Engineer: The target is a PaREP1-like protein from Thermoproteaceae: MELKKPWIDLDGYINTRSKEALYEAELALDFLRQGLIRNAAGKAFQAWKAVLALLAAKEEERIRGKYPGEKRLKTGKKIAEAYWIIAFMPTTRLREVARLLAESIGMEVYFATEIALSLHEYQYNGPDKELIFSRYRTDEEAARDISLIINLVRKYSQ

The starting minibinder is: DLDLKIKIAKRELLTVLTGKGVKEFDSDDDDSPVKNTPEEVEMLTKILRKKIKAVTIALAIEQAQ

Co-folded model of the target and the binder:
């Protein structure tokens, strides 16, 4: 039950990332219901990253157009940078990838990505009344966005 | 399907118990796990052990035919 590499089996990769996204969202909901809001935010963020990975795989040609270069793996092997992004979906590239996918899928993917990044920040910093280290003043504000992301994960993992 | 669910839940449980994330070899992400209080560790462990048990039983039933 290993995650297949997208350069080996793109369809298998998409299918596995879809299931992963749904299972991470299920954990997010479980934690949310038990009042473990920061942990729920972390799982919601990971679920959304898995959604972006599967959507990027479905839009492989678009990703290759933006990222035409190569990436050297730690094994020494070179792969297309587009496949590295699809396979690992690095946090630092999420906004750029989401913007690119929005050209095909619509702006909701980009807006969801910004919310997911706010949740990623919140999982480490918690609520912040002054909005300096988090975009959420309270756990309740974050919980509403966690629920929203869970719903969007379900929508886009179909 | 049930195998993936068990794997994800076990990975999360290990992260909670060790305080250390499982990082993919070629990822450049710096996604450290949440620092949990002892009470949060207890709650998370209960949830995850219960889920692992439930899915393990479901998998055994599916395989028994």
């Amino acid at each position: 039950m290993e995650l297949k590499k997208p350069w080996i089996d793109l369809d298998g990769y998409i299918n596995t990332r879809s299931k992963e996204a749904l299972y991470e969202a299920e954990l997010a909901l479980d934690f949310l219901r038990q009042g473990l809001i920061r942990n729920a935010a972390g799982k919601a963020f990971q679920a959304w990253k898995a959604v972006l990975a599967l959507l990027a795989a479905k839009e492989e040609e678009r990703i290759r157009g933006k990222y035409p270069g190569e990436k050297r793996l730690k094994t020494g092997k070179k792969i297309a940078e587009a496949y590295w992004i699809i396979a690992f979906m690095p946090t630092t590239r999420l906004r750029e990838v989401a913007r690119l996918l929005a050209e095909s899928i619509g702006m909701e993917v980009y807006f969801a990505t910004e919310i997911a990044l706010s949740l990623h920040e919140y999982q480490y910093n918690g609520p912040d009344k002054e909005l300096i280290f988090s975009r959420y003043r309270t756990d309740e504000e974050a919980a509403r966005d966690i629920s929203l992301i869970i719903n969007l994960v379900r929508k886009y993992s179909q | 399907d049930l195998d993936l669910k068990i794997k994800i839940a076990k990975r999360e449980l290990l992260t909670v118990l060790t305080g250390k994330g499982v990082k993919e070899f070629d990822s450049d992400d710096d996604d450290s796990p949440v620092k949990n209080t002892p009470e949060e560790v207890e709650m998370l462990t209960k949830i995850l052990r219960k889920k692992i048990k439930a899915v393990t039983i479901a998998l055994a039933i599916e395989q028994a035919q």

Analyst: All structures and binding outcomes here are computed predictions, not measurements.

Engineer: In the binder's second helix, L44 rests against target F31, L36 and N39. Would you predict a stronger or weaker binder from L44->D?

Analyst: Far weaker. The variant has no reliable predicted pose. Aspartate probably fails because it brings a charge to a largely hydrophobic patch that leucine can cover.

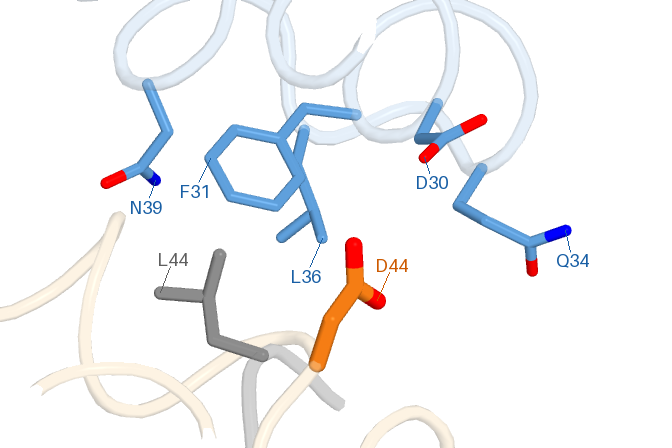
L44->D overlaid on the earlier pose near target F31, L36 and N39, with the old side chain gray, the new one orange and target residues blue. In every panel, a dashed line is a polar contact in that particular model; the text goes by what most predictions agree on, which may be fewer bonds.

Engineer: Binder loop residue D31 forms a salt bridge with target K49. Is D31->N expected to keep, gain or lose binding?

Analyst: Likely to keep it. Asparagine gives up the bridge and only grazes target Q46 and Y124, so that charge pair seems dispensable. The starting design remains the current lead.

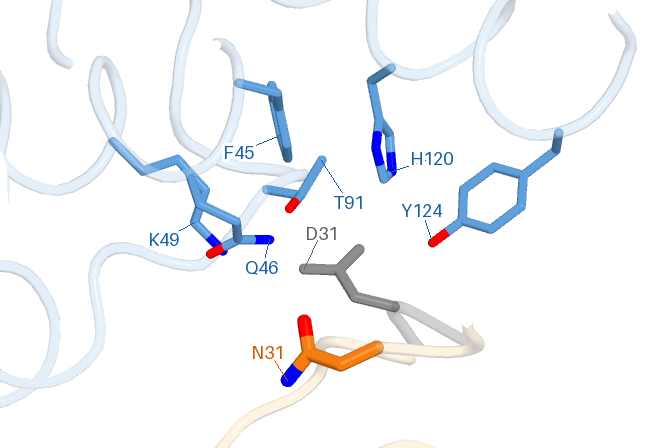
D31->N near target Q46, K49 and Y124.

Engineer: Binder E12 meets target F31 and pairs with K43, binder D26 engages target L73, K74, W84 and F88, and binder K35 brushes target R38. Is E12->D + D26->T + K35->N predicted to be better, worse or the same?

Analyst: Worse. D12 still pairs with target K43 but sits near the negative target E24, and T26 only skims target F88, although the N35 backbone hydrogen-bonds to target R38. Repulsion and lost loop contacts may both contribute.

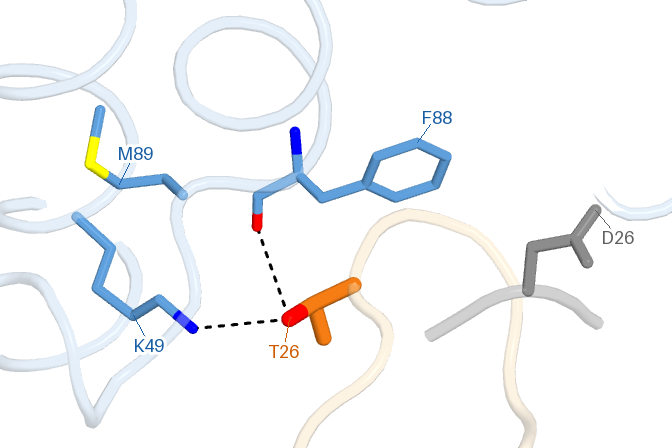
D26->T near target F88 and M89, with the old binder overlaid on the new pose.

Engineer: Binder K7 grazes target M1, D28 lies against target W84, and M43 against target Q34 and L36. Would K7->M + D28->V + M43->F make a stronger or weaker binder?

Analyst: Weaker, by prediction. V28 and F43 keep the same partners, while M7 has no steady one. Elsewhere, binder D26, E40 and I47 lose their respective contacts with target W84, L36 and F31, and binder E24 nears the like-charged target E20. The cost may lie in these indirect changes.

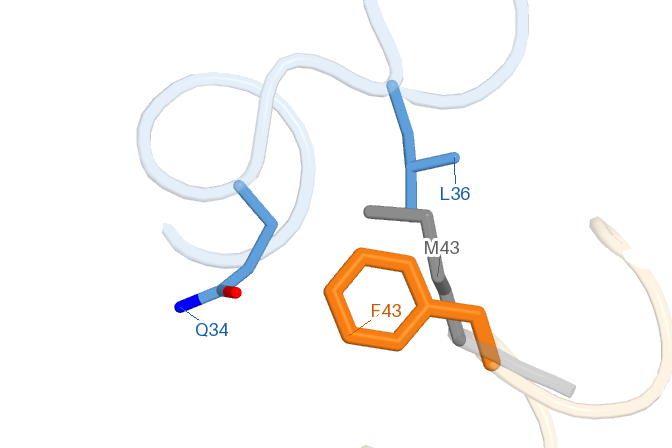
M43->F beside target Q34 and L36.

Engineer: Binder L48, in the second helix, leans on target F31. Should L48->K keep, gain or lose binding?

Analyst: It is predicted to lose a great deal, and no dependable pose emerges. As at position 44, the hydrophobic surface around target F31 appears to reject a charge.

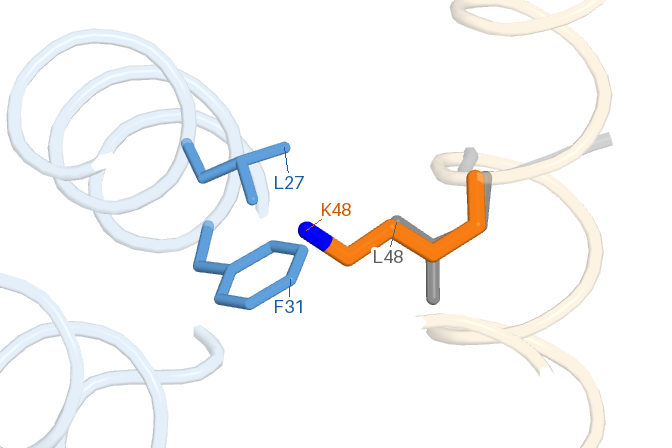
L48->K overlaid on the earlier pose beside target L27 and F31.

Engineer: Binder E39, in the same helix, has no lasting contact with the target. Is E39->Q better, worse or the same?

Analyst: The same in the predictions, so it is not adopted. Glutamine makes no steady contact either, which probably explains why the charge matters little.

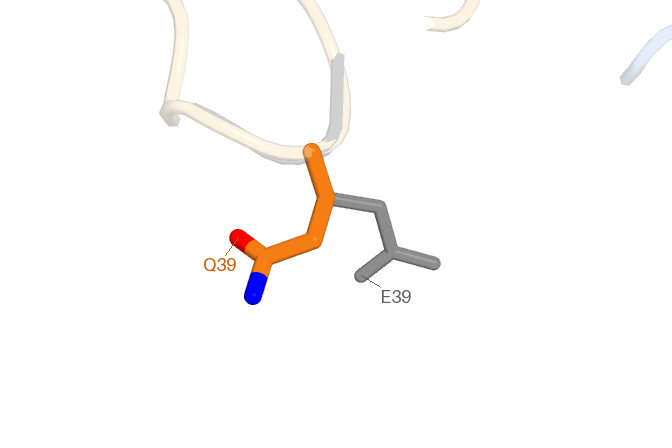
E39->Q, with no target residue close enough to be drawn.

Engineer: Binder L4 sits against target K19 and Y23, D26 hydrogen-bonds to target K74 and W84, and M43 meets target Q34 and L36. Would you expect stronger or weaker binding from L4->N + D26->V + M43->L?

Analyst: I would expect weaker. N4 touches target M1 and Y23, L43 keeps only target L36, and V26 scarcely reaches target F88. Binder D29 also loses its salt bridge to target K49. A loosened loop is plausible, but this step isolates no mutation.

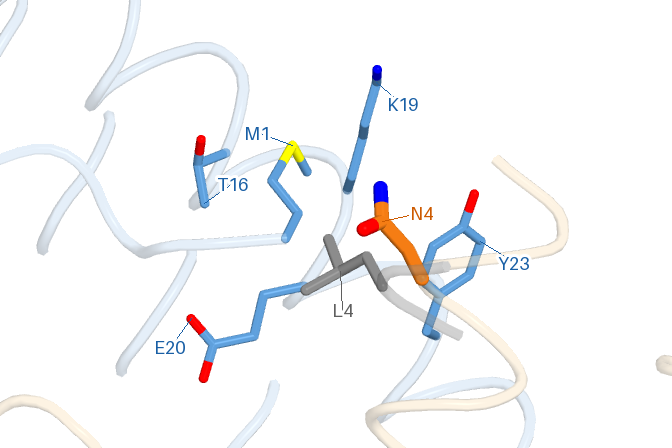
L4->N among target M1, K19 and Y23.

Engineer: Binder K51 pairs with target E26 and D30 and lies against L27, while binder D26 and M43 have the contacts just described. Does D26->W + M43->Y + K51->N keep, gain or lose binding?

Analyst: It is expected to lose binding. W26 lies against different target residues, L3, K5, W7 and A87, and Y43 hardly meets target L36. N51 offers a hydrogen bond to target D30, probably a poor substitute for lysine's attraction to that acidic patch, though any of the mutations could be responsible.

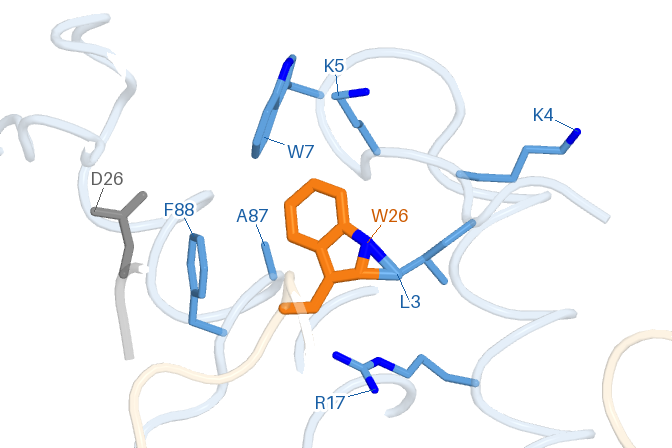
D26->W near target L3, K5, W7 and A87, with the old binder overlaid on the new pose.

Engineer: In the first helix, binder K5 touches target Y23 and forms a salt bridge with target E26. Is K5->H better, worse or the same as the current lead?

Analyst: Better, by prediction, and it becomes the current lead. Histidine stays against target Y23 without the bridge. Its ring may suit the tyrosine better than a flexible lysine does, but the contacts alone do not explain the gain.

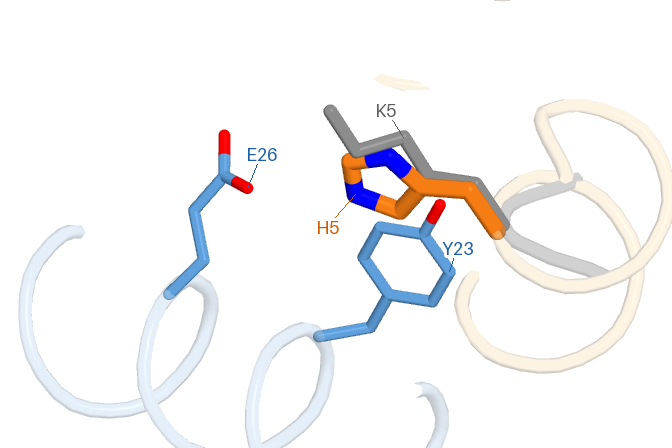
K5->H beside target Y23 and E26.

Engineer: One turn along, binder I8 contacts target E20 and Y23. Would I8->V bind more strongly or more weakly?

Analyst: Neither; predicted binding is comparable, and isoleucine stays. Valine meets target Y23 and E24, so a smaller branched side chain seems sufficient.

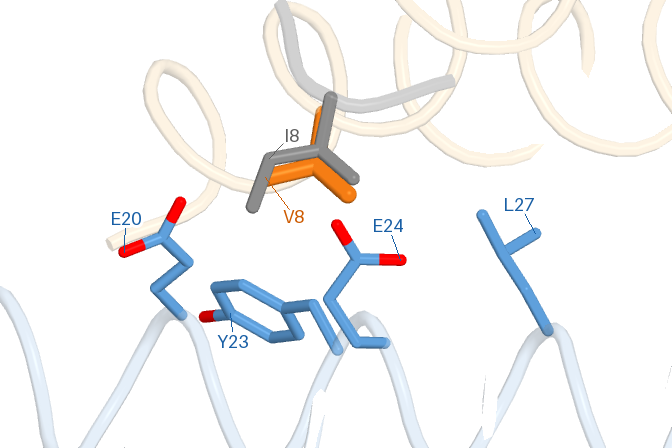
I8->V near target E20, Y23 and E24.

Engineer: The backbone of binder loop residue S32 hydrogen-bonds to target Y124. Is S32->P expected to keep, gain or lose binding?

Analyst: Likely to keep it, leaving the current lead unchanged. Proline retains the bond and rests on the tyrosine, and binder K35 and E40 gain contacts with target R38. Binder D1 and L4 lose contacts with target Y23, which may offset those gains.

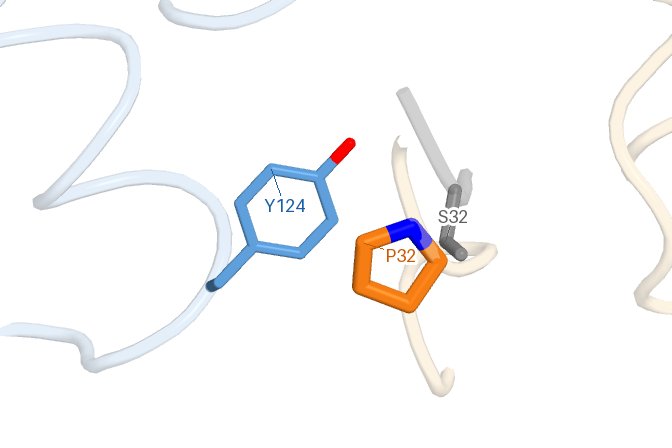
S32->P beside target Y124.

Engineer: Also in the loop, binder F25 lies against target K74. Is F25->P better, worse or the same?

Analyst: It is predicted to be better, and joins H5 in the current lead. Proline only brushes target K74, and binder D31 loses its links to target Q46 and K49, so the contacts offer no explanation. Perhaps the loop settles more easily without the bulky phenylalanine.

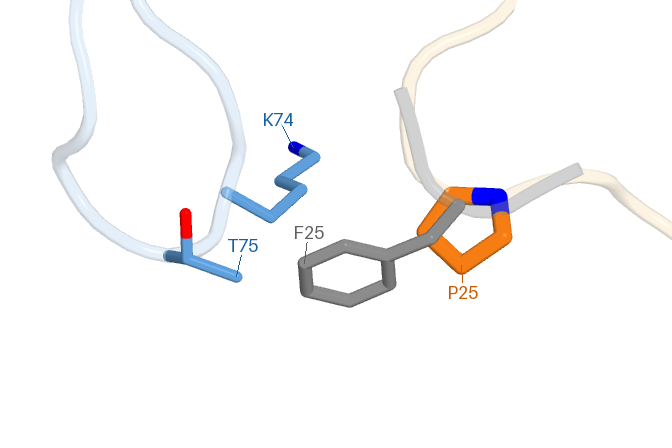
F25->P beside target K74 and T75.

Engineer: Binder L4 now touches target K19, E20 and Y23, D26 holds target L73, K74, W84 and F88, and L44 covers target F31, L36 and N39. Would L4->R + D26->S + L44->V be stronger or weaker?

Analyst: Far weaker, as modelled. R4 pairs with target E20 but approaches the positive target R17. S26 keeps only target F88, and V44 no longer reaches target N39. Disturbing both helices and the loop together may explain the size of the drop.

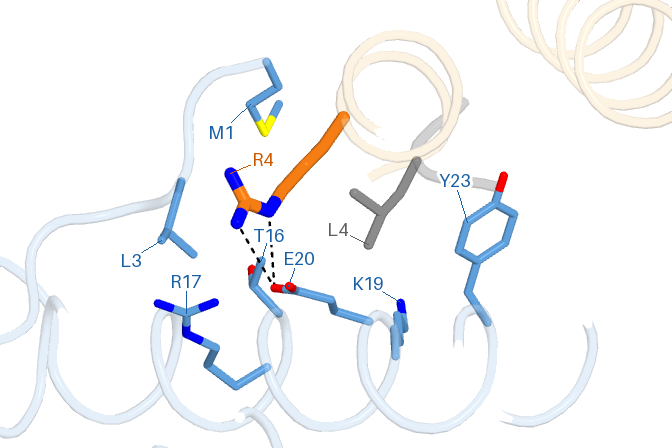
L4->R near target L3, R17, E20 and Y23.

Engineer: Binder loop residue E24 rests on target F88. Should E24->Q keep, gain or lose binding?

Analyst: It is expected to keep it, and is not carried forward. Glutamine makes only glancing contact with target F88, while binder D31 regains its bridge to target K49. The charge at binder position 24 seems unnecessary.

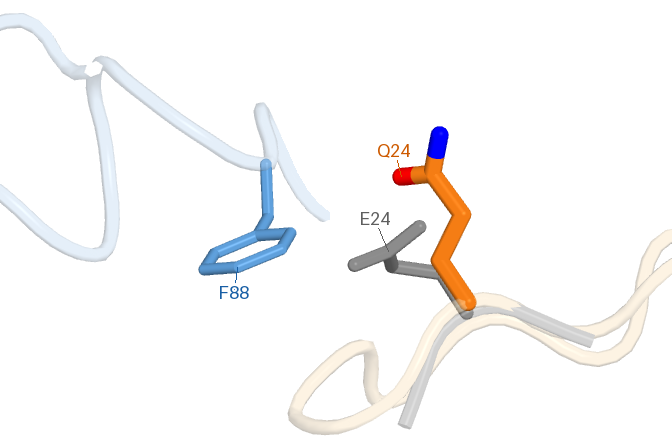
E24->Q beside target F88.

Engineer: Binder D26 nestles against target L73, K74 and F88, hydrogen-bonding to the K74 backbone and, through its own backbone, to target W84. Is D26->S alone better, worse or the same?

Analyst: Worse, in the predictions. Serine touches only target F88, and the hydrogen bonds disappear. This step isolates the position, suggesting that aspartate has the reach and geometry to fasten the loop. That fits the losses in the combinations carrying threonine, valine or tryptophan here.

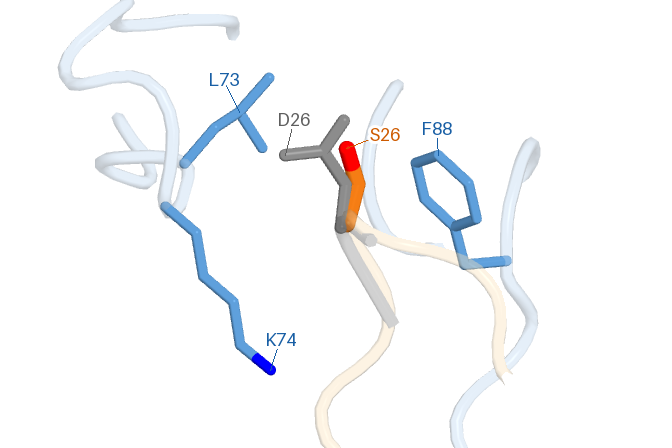
D26->S among target L73, K74 and F88.

Engineer: Binder S27 skims target F88, E40 touches target L36, and I47 sits against target F31 and Q34. Would you predict a stronger or weaker binder from S27->F + E40->A + I47->H?

Analyst: Far weaker, with no trustworthy predicted pose. A polar histidine beside target F31 is a reasonable suspect, given positions 44 and 48, but the other mutations could share the blame.

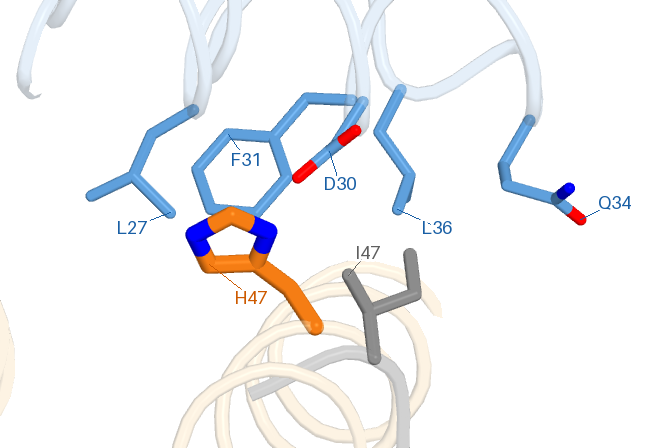
I47->H overlaid on the earlier pose near target F31 and Q34.

Engineer: Binder K7 hydrogen-bonds to the backbone of target M1, I8 touches target E20 and Y23, and the S32 backbone bonds to target Y124. Is K7->Y + I8->V + S32->P expected to keep, gain or lose binding?

Analyst: It is expected to gain, and all three enter the current lead. Y7 lies against target M1, V8 against target Y23 and E24, and P32 against target Y124. Binder E24 also pairs with target K5, and binder D31 hydrogen-bonds to target H120. V8 and P32 are each neutral on an earlier lead, so the gain may come from tyrosine covering the methionine, or from the combination.

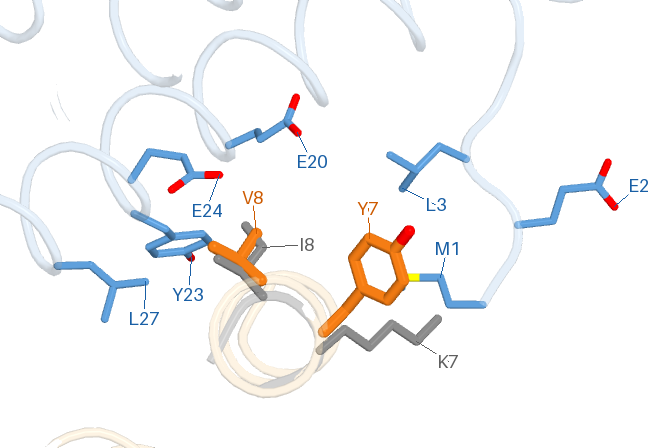
K7->Y + I8->V near target M1, Y23 and E24.

Engineer: Binder P25 now rests on target K74 and hydrogen-bonds to it through the backbone. Would P25->Q be stronger or weaker?

Analyst: Neither; computed binding is comparable, so proline stays. Glutamine still contacts target K74. The earlier gain here therefore probably owes more to removing phenylalanine than to proline's rigidity.

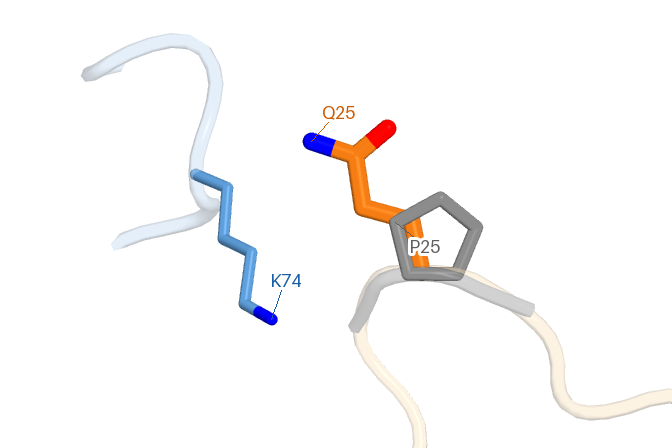
P25->Q beside target K74.

Engineer: Which design ranks best overall?

Analyst: The one carrying K5->H + K7->Y + I8->V + F25->P + S32->P, which has a confidently modelled interface and is predicted to bind far better than the start: DLDLHIYVAKRELLTVLTGKGVKEPDSDDDDPPVKNTPEEVEMLTKILRKKIKAVTIALAIEQAQ

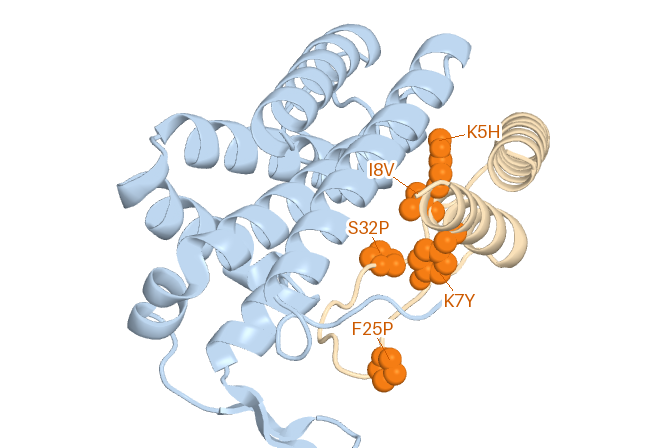
The final complex, with the target pale blue, the binder pale orange and side chains that differ from the start as orange spheres.

Engineer: What does this target want from a binder?

Analyst: On the binder's second helix, the predictions favor hydrophobic L44, I47 and L48 around target F31, with K51 alongside to meet the acidic target E26 and D30. In the loop they favor aspartate at 26, hydrogen-bonded to the backbone of target K74, and proline or glutamine over phenylalanine at 25. On the first helix they favor histidine at 5 and valine or isoleucine at 8 against target Y23, possibly helped by tyrosine at 7. Binder E12 and D29 pair with target K43 and K49, though no step isolates either.

Binder positions 24, 31 and 39 each tolerate an amide in place of the acid. What the predictions discourage is putting a charge at 44 or 48, replacing binder D26 and, less certainly, bringing like charges together across the interface.